The starting design is a 75-residue helical minibinder directed at a gamma-glutamylcyclotransferase AIG2-like domain-containing protein from Rhodobacterales.

Target: MTNFFGYGSLVNLKTHKYLNPHPTEIEGWKREWVSSSIHNIAFLSVIPCNFTILQGMRASTKNIGWHALDSRETGYKRHDLPQYGMQMYIGDPAYIDKNIKKPILLSYLDCVIQGFYQHFGREGVAAFFQTTNNWDHPILDDRNSPQYPRSTILSENELNLVNKHLENL

Starting design: DIIRKMLEEILELFGLNLSEEDKEEWIEEELKEYKKLRKDSGKLSEEELKEFINKSYDRLHEFYEKKHGRPTPYS

Predicted complex (target, then binder):
Amino acid sequence: MTNFFGYGSLVNLKTHKYLNPHPTEIEGWKREWVSSSIHNIAFLSVIPCNFTILQGMRASTKNIGWHALDSRETGYKRHDLPQYGMQMYIGDPAYIDKNIKKPILLSYLDCVIQGFYQHFGREGVAAFFQTTNNWDHPILDDRNSPQYPRSTILSENELNLVNKHLENL
Amino acid sequence: DIIRKMLEEILELFGLNLSEEDKEEWIEEELKEYKKLRKDSGKLSEEELKEFINKSYDRLHEFYEKKHGRPTPYS
Repeated sequence: MTNFFGYGSLVNLKTHKYLNPHPTEIEGWKREWVSSSIHNIAFLSVIPCNFTILQGMRASTKNIGWHALDSRETGYKRHDLPQYGMQMYIGDPAYIDKNIKKPILLSYLDCVIQGFYQHFGREGVAAFFQTTNNWDHPILDDRNSPQYPRSTILSENELNLVNKHLENL
Repeated sequence: DIIRKMLEEILELFGLNLSEEDKEEWIEEELKEYKKLRKDSGKLSEEELKEFINKSYDRLHEFYEKKHGRPTPYS
């Protein structure tokens, strides 16, 4: 099995060059913010959620291999989605701190939203917010000096879109 | 050379925001590691090269963290 399903930054094709990327969706899962036990940040994971449609990106590891992707996804474990012929990364409980709400890096969120906007449009961005739990984490505005290693440059329209949704939280 | 080109491709793949100076530093550190490993044979086997490249992915994340003193959130 060589296909993966990305639901966060892997949706943004500026962050990787895996083979045959294709926008897709899976049923029965919802995104959530969780705090890292080893870093002072929140990151995206998923949790089972009946009747929920989760948009994301299908791609293949055939060109580069699983080790490179596993190295990128430190702190996660691979989970089989056999009915889709894919694997996805779920936050490893050993690397999640349930006791504190660590900050979401805005540079990370910007990168993710840009990916959803590019592939699913304005409706896809709205769906991202509707299918993501735990927005009660603080948001650290690091746009002037991005801390997310794969941060991207957003257009004015993209920045306005992210800001608009954040105001509605 | 071939190893340098492979290391340049690793940097392109991961899209880490590193300066060109820092990228060159990491490449030189990895080339030094490669030369240490091939000392006796002059060349790594296919399996040894694959193992070297896999470890280079891991060391790139460590290098980034060392340079910026901050975590590398993923996915």

The binder's first and third helices lie against the target's Ile64, His67, Ala68 and Ser71. Binder Asn17 hydrogen-bonds to the target loop around Pro149, and the binder's tail reaches the target's Ser9, Glu73 and Tyr76. Every structure and binding outcome here is computed, not measured. Each variant is compared with the reference, the best design so far.

## Positions 13 and 71

Does binding get worse or better with arginine in place of Leu13 and serine in place of Pro71? Most likely neither, the prediction says. Arginine packs on the target's Ile64 as leucine does, presumably using its hydrocarbon stem. Serine trades packing on the target's His39 for hydrogen bonding.

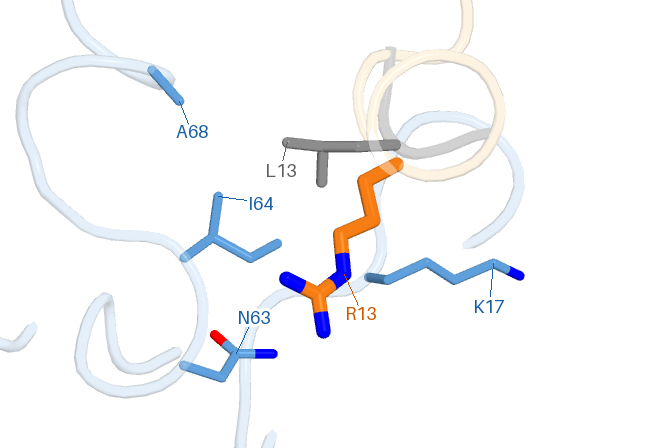
Arginine in place of Leu13 near target Lys17 and Ile64, with the old side chain gray, the new orange and the target's residues blue. These views use one predicted model apiece and draw its polar contacts as dashes; the text counts only contacts that most of the models share.

## Position 57

Is isoleucine in place of Tyr57 affinity-enhancing, affinity-reducing or neutral? Neutral, as modelled. The smaller side chain keeps the target's Ala68 but loses its Ile64, so that contact seems dispensable.

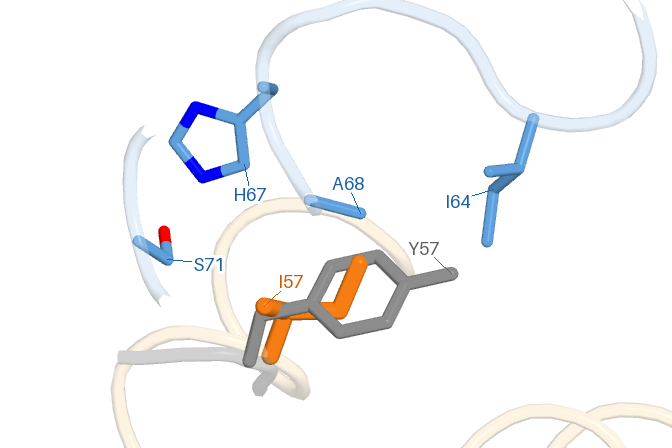
Isoleucine in place of Tyr57, near target Ile64 and Ala68.

## Positions 13 and 14

Do glutamate in place of Leu13 and leucine in place of Phe14 undermine the reference? No, they are predicted to keep pace. Glutamate still packs on the target's Ile64. Leucine loses the target's Ala68 but keeps the hydrogen bond to its Arg150, which comes from the binder's backbone and needs no ring.

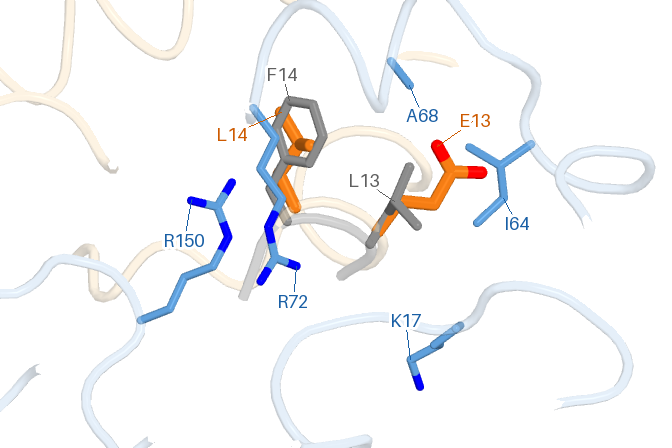
Glutamate in place of Leu13 and leucine in place of Phe14, near target Ile64, Ala68 and Arg150.

## Position 74

What impact does isoleucine in place of Tyr74 have? A negligible one, as computed. This tail tyrosine only grazes the target, whereas isoleucine packs on the target's Ile41, Tyr108 and Tyr148. Binder Ser75 loses backbone hydrogen bonds, perhaps cancelling the gain.

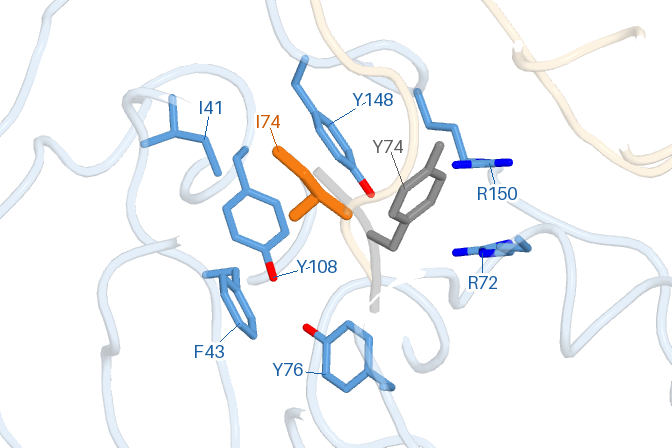
Isoleucine in place of Tyr74, near target Ile41, Tyr108 and Tyr148.

## Positions 14 and 74

Is affinity lost or gained with tyrosine in place of Phe14 and threonine in place of Tyr74? Neither is predicted. Tyr14 leaves the target's Ala68 for its Ser71 and Arg72, while Thr74 hydrogen-bonds to the target's Ser9, Arg72 and Glu73. The new bonds may merely replace bonds to water.

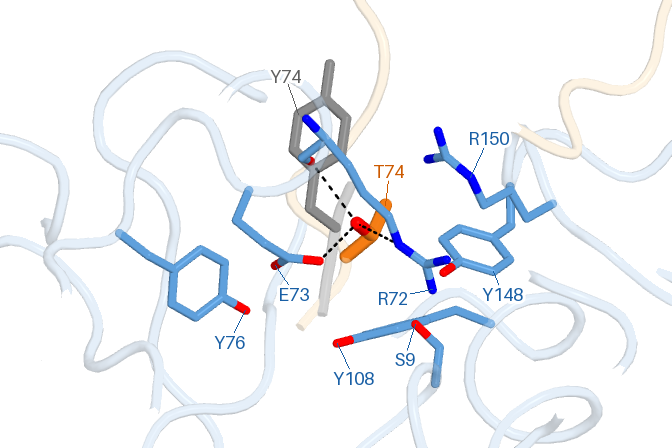
Threonine in place of Tyr74, near target Ser9, Arg72 and Glu73.

## Positions 57 and 71

Is binding worse or better with phenylalanine in place of Tyr57 and aspartate in place of Pro71? Better, by prediction, and this variant becomes the reference. Phenylalanine keeps tyrosine's packing on the target's Ile64 and Ala68, while aspartate only brushes its His39. Binder Phe14 and Thr72 gain packing on the target's Arg72 and Gln147, respectively, though binder Ser75 loses hydrogen bonds. Neither substitution can be credited alone.

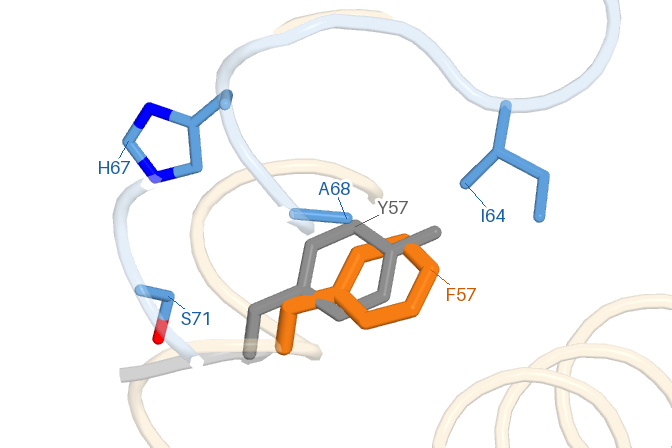
Phenylalanine in place of Tyr57, near target Ile64 and Ala68.

## Positions 16 and 64

How would you classify phenylalanine in place of Leu16 with leucine in place of Tyr64? As affinity-reducing, in the model. The original residues pack on the target's Arg150 and Pro149, respectively. The variant cannot be placed reliably, so contacts offer no explanation.

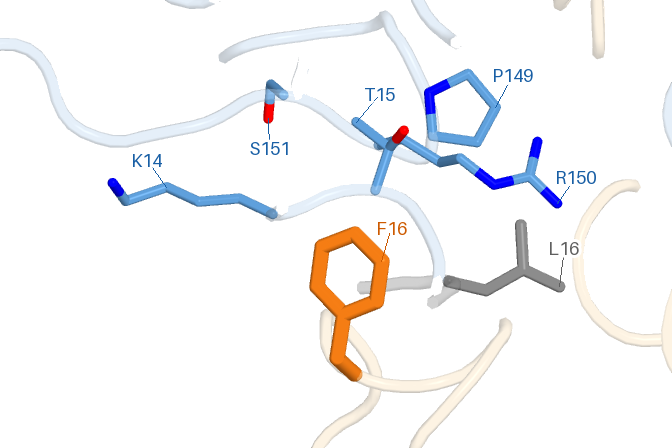
Phenylalanine in place of Leu16, laid onto the reference's pose, near target Pro149 and Arg150.

## Position 72

Does glutamine in place of Thr72 undermine the reference? Yes, predicted binding weakens. In the binder's tail, threonine packs on the target's Leu105, Gln147 and Pro149; glutamine keeps only Pro149, and the tail's hydrogen bonds rearrange. A compact, branched side chain probably fits this spot better.

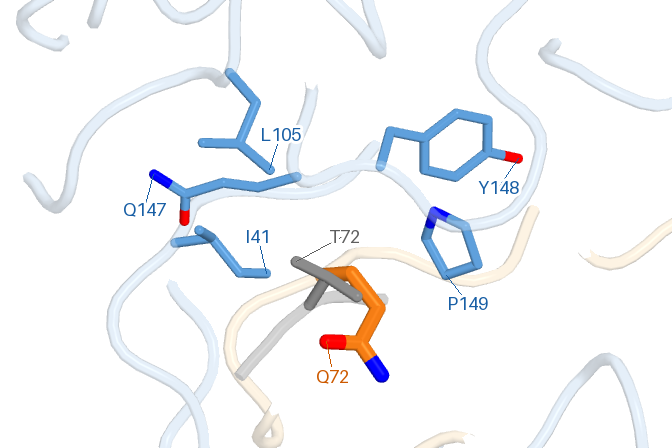
Glutamine in place of Thr72, near target Leu105, Gln147 and Pro149.

## Positions 13 and 58

How do tryptophan in place of Leu13 and tyrosine in place of Asp58 affect binding? Negatively, the calculation suggests. Tryptophan adds no partner beyond the target's Lys17 and Ile64. Tyrosine gives up aspartate's hydrogen bonds to the target's His67 and Ser71, and binder Asn54 loses its own to His67. That disruption is a plausible cause, though it is not isolated.

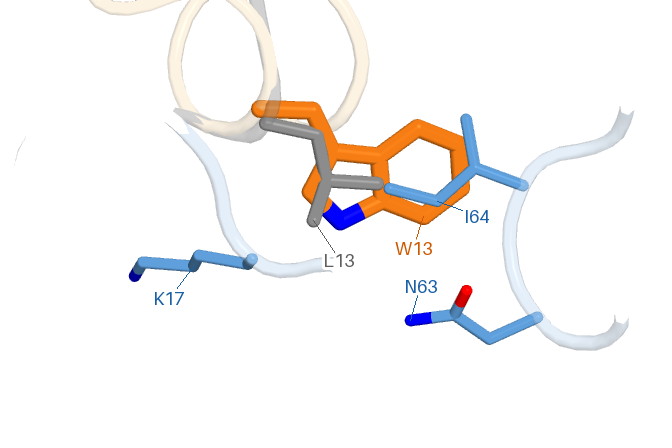
Tryptophan in place of Leu13, near target Lys17 and Ile64.

## Positions 73 and 74

Do asparagine in place of Pro73 and aspartate in place of Tyr74 lose or gain affinity? They are predicted to lose it. Asparagine moves from the target's Ile41 and Tyr108 to its Phe43 and Tyr76. Aspartate forms salt bridges with the target's Arg72 and Arg150 but sits near its negative Glu73. Repulsion, or losing proline's rigidity, may outweigh the bridges.

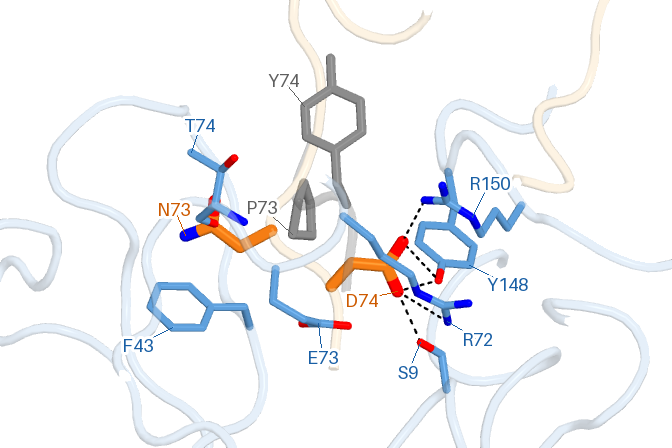
Asparagine in place of Pro73 and aspartate in place of Tyr74, near target Phe43, Arg72, Glu73 and Arg150.

## Positions 14 and 70

Does binding worsen or improve with valine in place of Phe14 and tyrosine in place of Arg70? Neither is expected. Valine loses packing on the target's Ser71 and Arg72. Tyrosine reaches the target's Ile41 and Gln147, where arginine has no stable partner. The binder shifts, apparently trading contacts evenly.

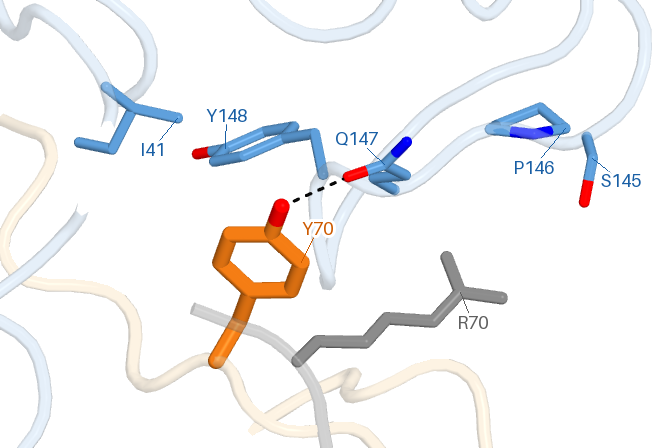
Tyrosine in place of Arg70, near target Ile41 and Gln147.

## Position 14

Is isoleucine in place of Phe14 enhancing, reducing or neutral? Predicted affinity calls it neutral. Packing on the target's Ser71 and Arg72 goes, while the backbone bond to its Arg150 stays. In this pose the ring seems to add little.

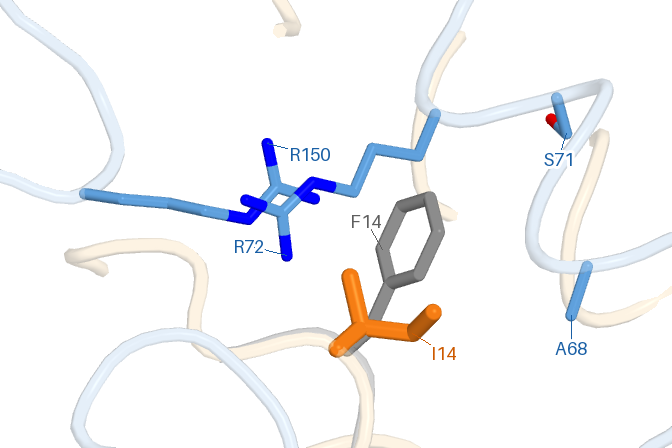
Isoleucine in place of Phe14, near target Ser71, Arg72 and Arg150.

## Positions 13 and 74

Do valine in place of Leu13 and leucine in place of Tyr74 undermine the reference? No, they are predicted to build on it, and both carry forward. Valine retains packing on the target's Lys17 and Ile64. Leu74 only grazes the target's Arg72 and lacks tyrosine's backbone bond to its Arg150. These contacts do not explain the gain.

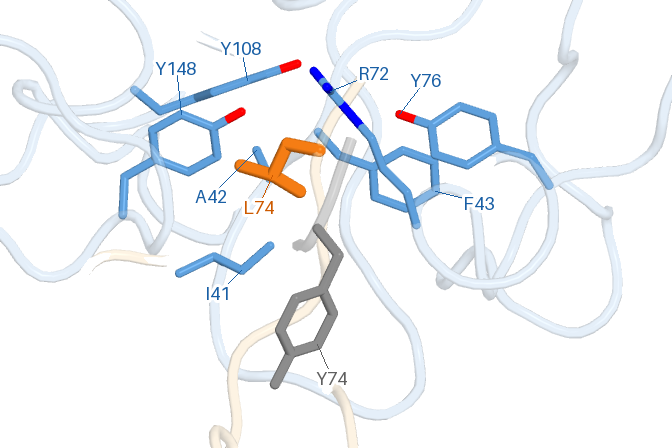
Leucine in place of Tyr74, near target Arg72 and Tyr148.

## Positions 13 and 14 again

What is the impact of tyrosine in place of Val13 and isoleucine in place of Phe14? Negative, as modelled. Tyrosine adds a hydrogen bond to the target's Asn63, but isoleucine sheds packing on its Ser71 and Arg72, and binder His61 loses its bond to Ser71. Since isoleucine is tolerated in the previous reference, bulk at position 13 is the likelier cause.

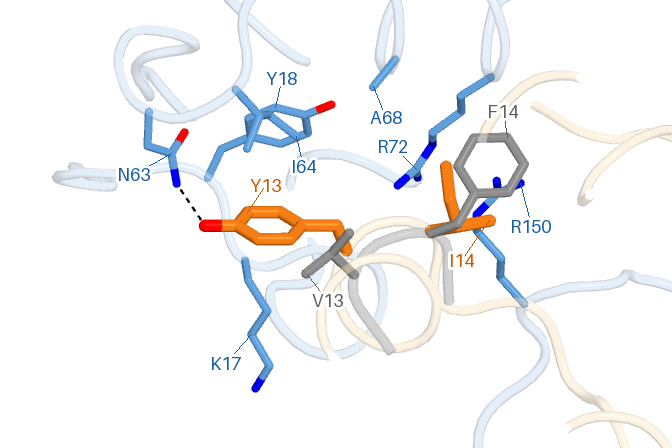
Tyrosine in place of Val13 and isoleucine in place of Phe14, near target Asn63, Ile64 and Arg72.

## Position 64

Does serine in place of Tyr64 lose or gain affinity? It gains a great deal of predicted affinity and becomes the reference. On the third helix, tyrosine packs on the target's Pro149, which serine scarcely reaches. Binder Val13 now makes a backbone hydrogen bond with the target's Lys17, and binder Phe14 trades the target's Ser71 and Arg150 for its His16 and Tyr18. Removing the ring may let the binder settle more favorably.

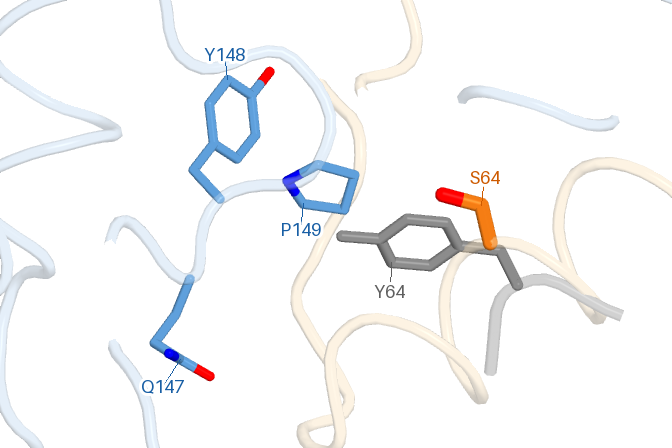
Serine in place of Tyr64, near target Pro149.

## Positions 17 and 74

Is binding worse or better with threonine in place of Asn17 and glutamine in place of Leu74? Far worse, the model predicts. Threonine still bonds to the target's backbone but loses asparagine's packing on Pro149 and its bond to the Ser151 side chain. Glutamine exchanges packing on the target's Arg72 for hydrogen bonds to its Tyr148 and Arg150. Either substitution could be responsible.

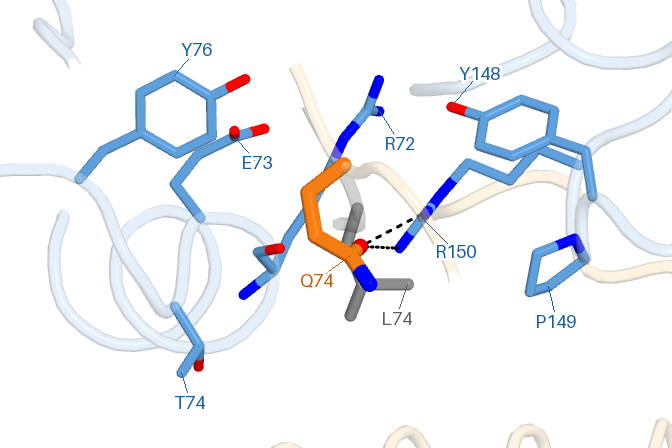
Glutamine in place of Leu74, near target Arg72, Tyr148 and Arg150.

## Positions 13 and 61

How would you classify leucine in place of Val13 with alanine in place of His61? As strongly affinity-reducing, by computation. Leucine keeps the target's Ile64 but loses the backbone bond with its Lys17. Alanine is too short to reproduce histidine's packing on the target's Ser71 and Arg72. Binder Phe14 leaves the target's His16 and Tyr18, suggesting a return toward the earlier seating.

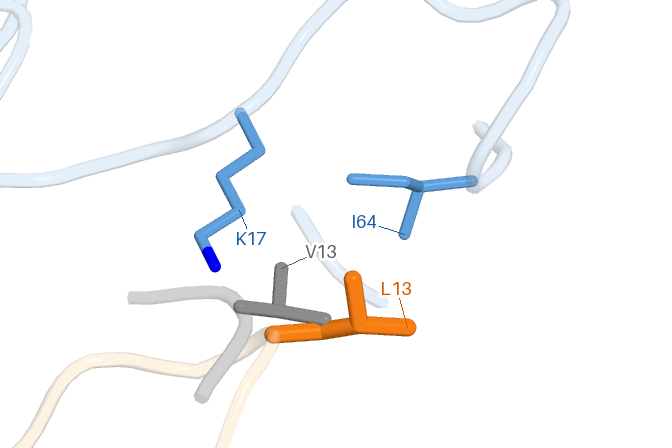
Leucine in place of Val13, near target Lys17 and Ile64.

## What this target wants

The best design carries Val13, Phe57, Ser64, Asp71 and Leu74. It is predicted to bind far better than the starting design, with a confidently modelled interface.

Final design: DIIRKMLEEILEVFGLNLSEEDKEEWIEEELKEYKKLRKDSGKLSEEELKEFINKSFDRLHEFSEKKHGRDTPLS

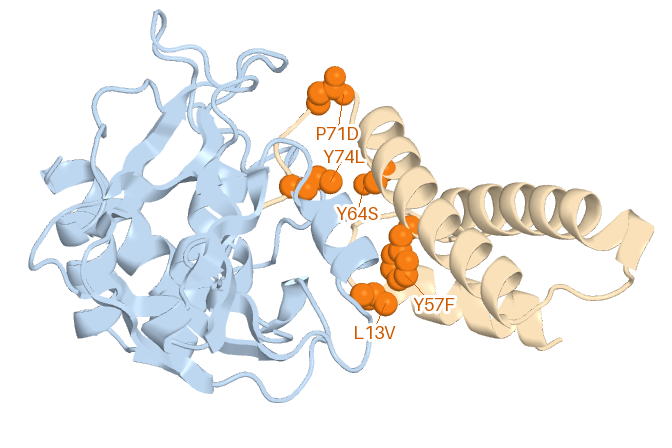
The whole final complex, with the target pale blue, the binder pale orange and side chains that differ from the start as orange spheres.

The predictions most clearly favor a small serine at binder position 64 and compact threonine over glutamine at 72, each tested alone. They also favor a small hydrophobic residue at 13 against the target's Ile64. Phe14 is replaceable in earlier poses but ends up nestled among the target's His16, Tyr18, Ala68, Leu69 and Arg72.

Paired substitutions suggest keeping the binder's Leu16 and Asn17 on the target's Pro149 loop, and its hydrogen-bonding Asp58 and ring-bearing His61 on the target's His67 to Arg72 stretch. They also support a hydrophobic residue at binder position 57 and rigid proline at 73 beside leucine at 74.

Large aromatics at 13 and aspartate or glutamine at 74 appear only in variants predicted to bind worse, so they seem best avoided. Extra hydrogen bonds or salt bridges in the tail do not by themselves promise better predicted binding.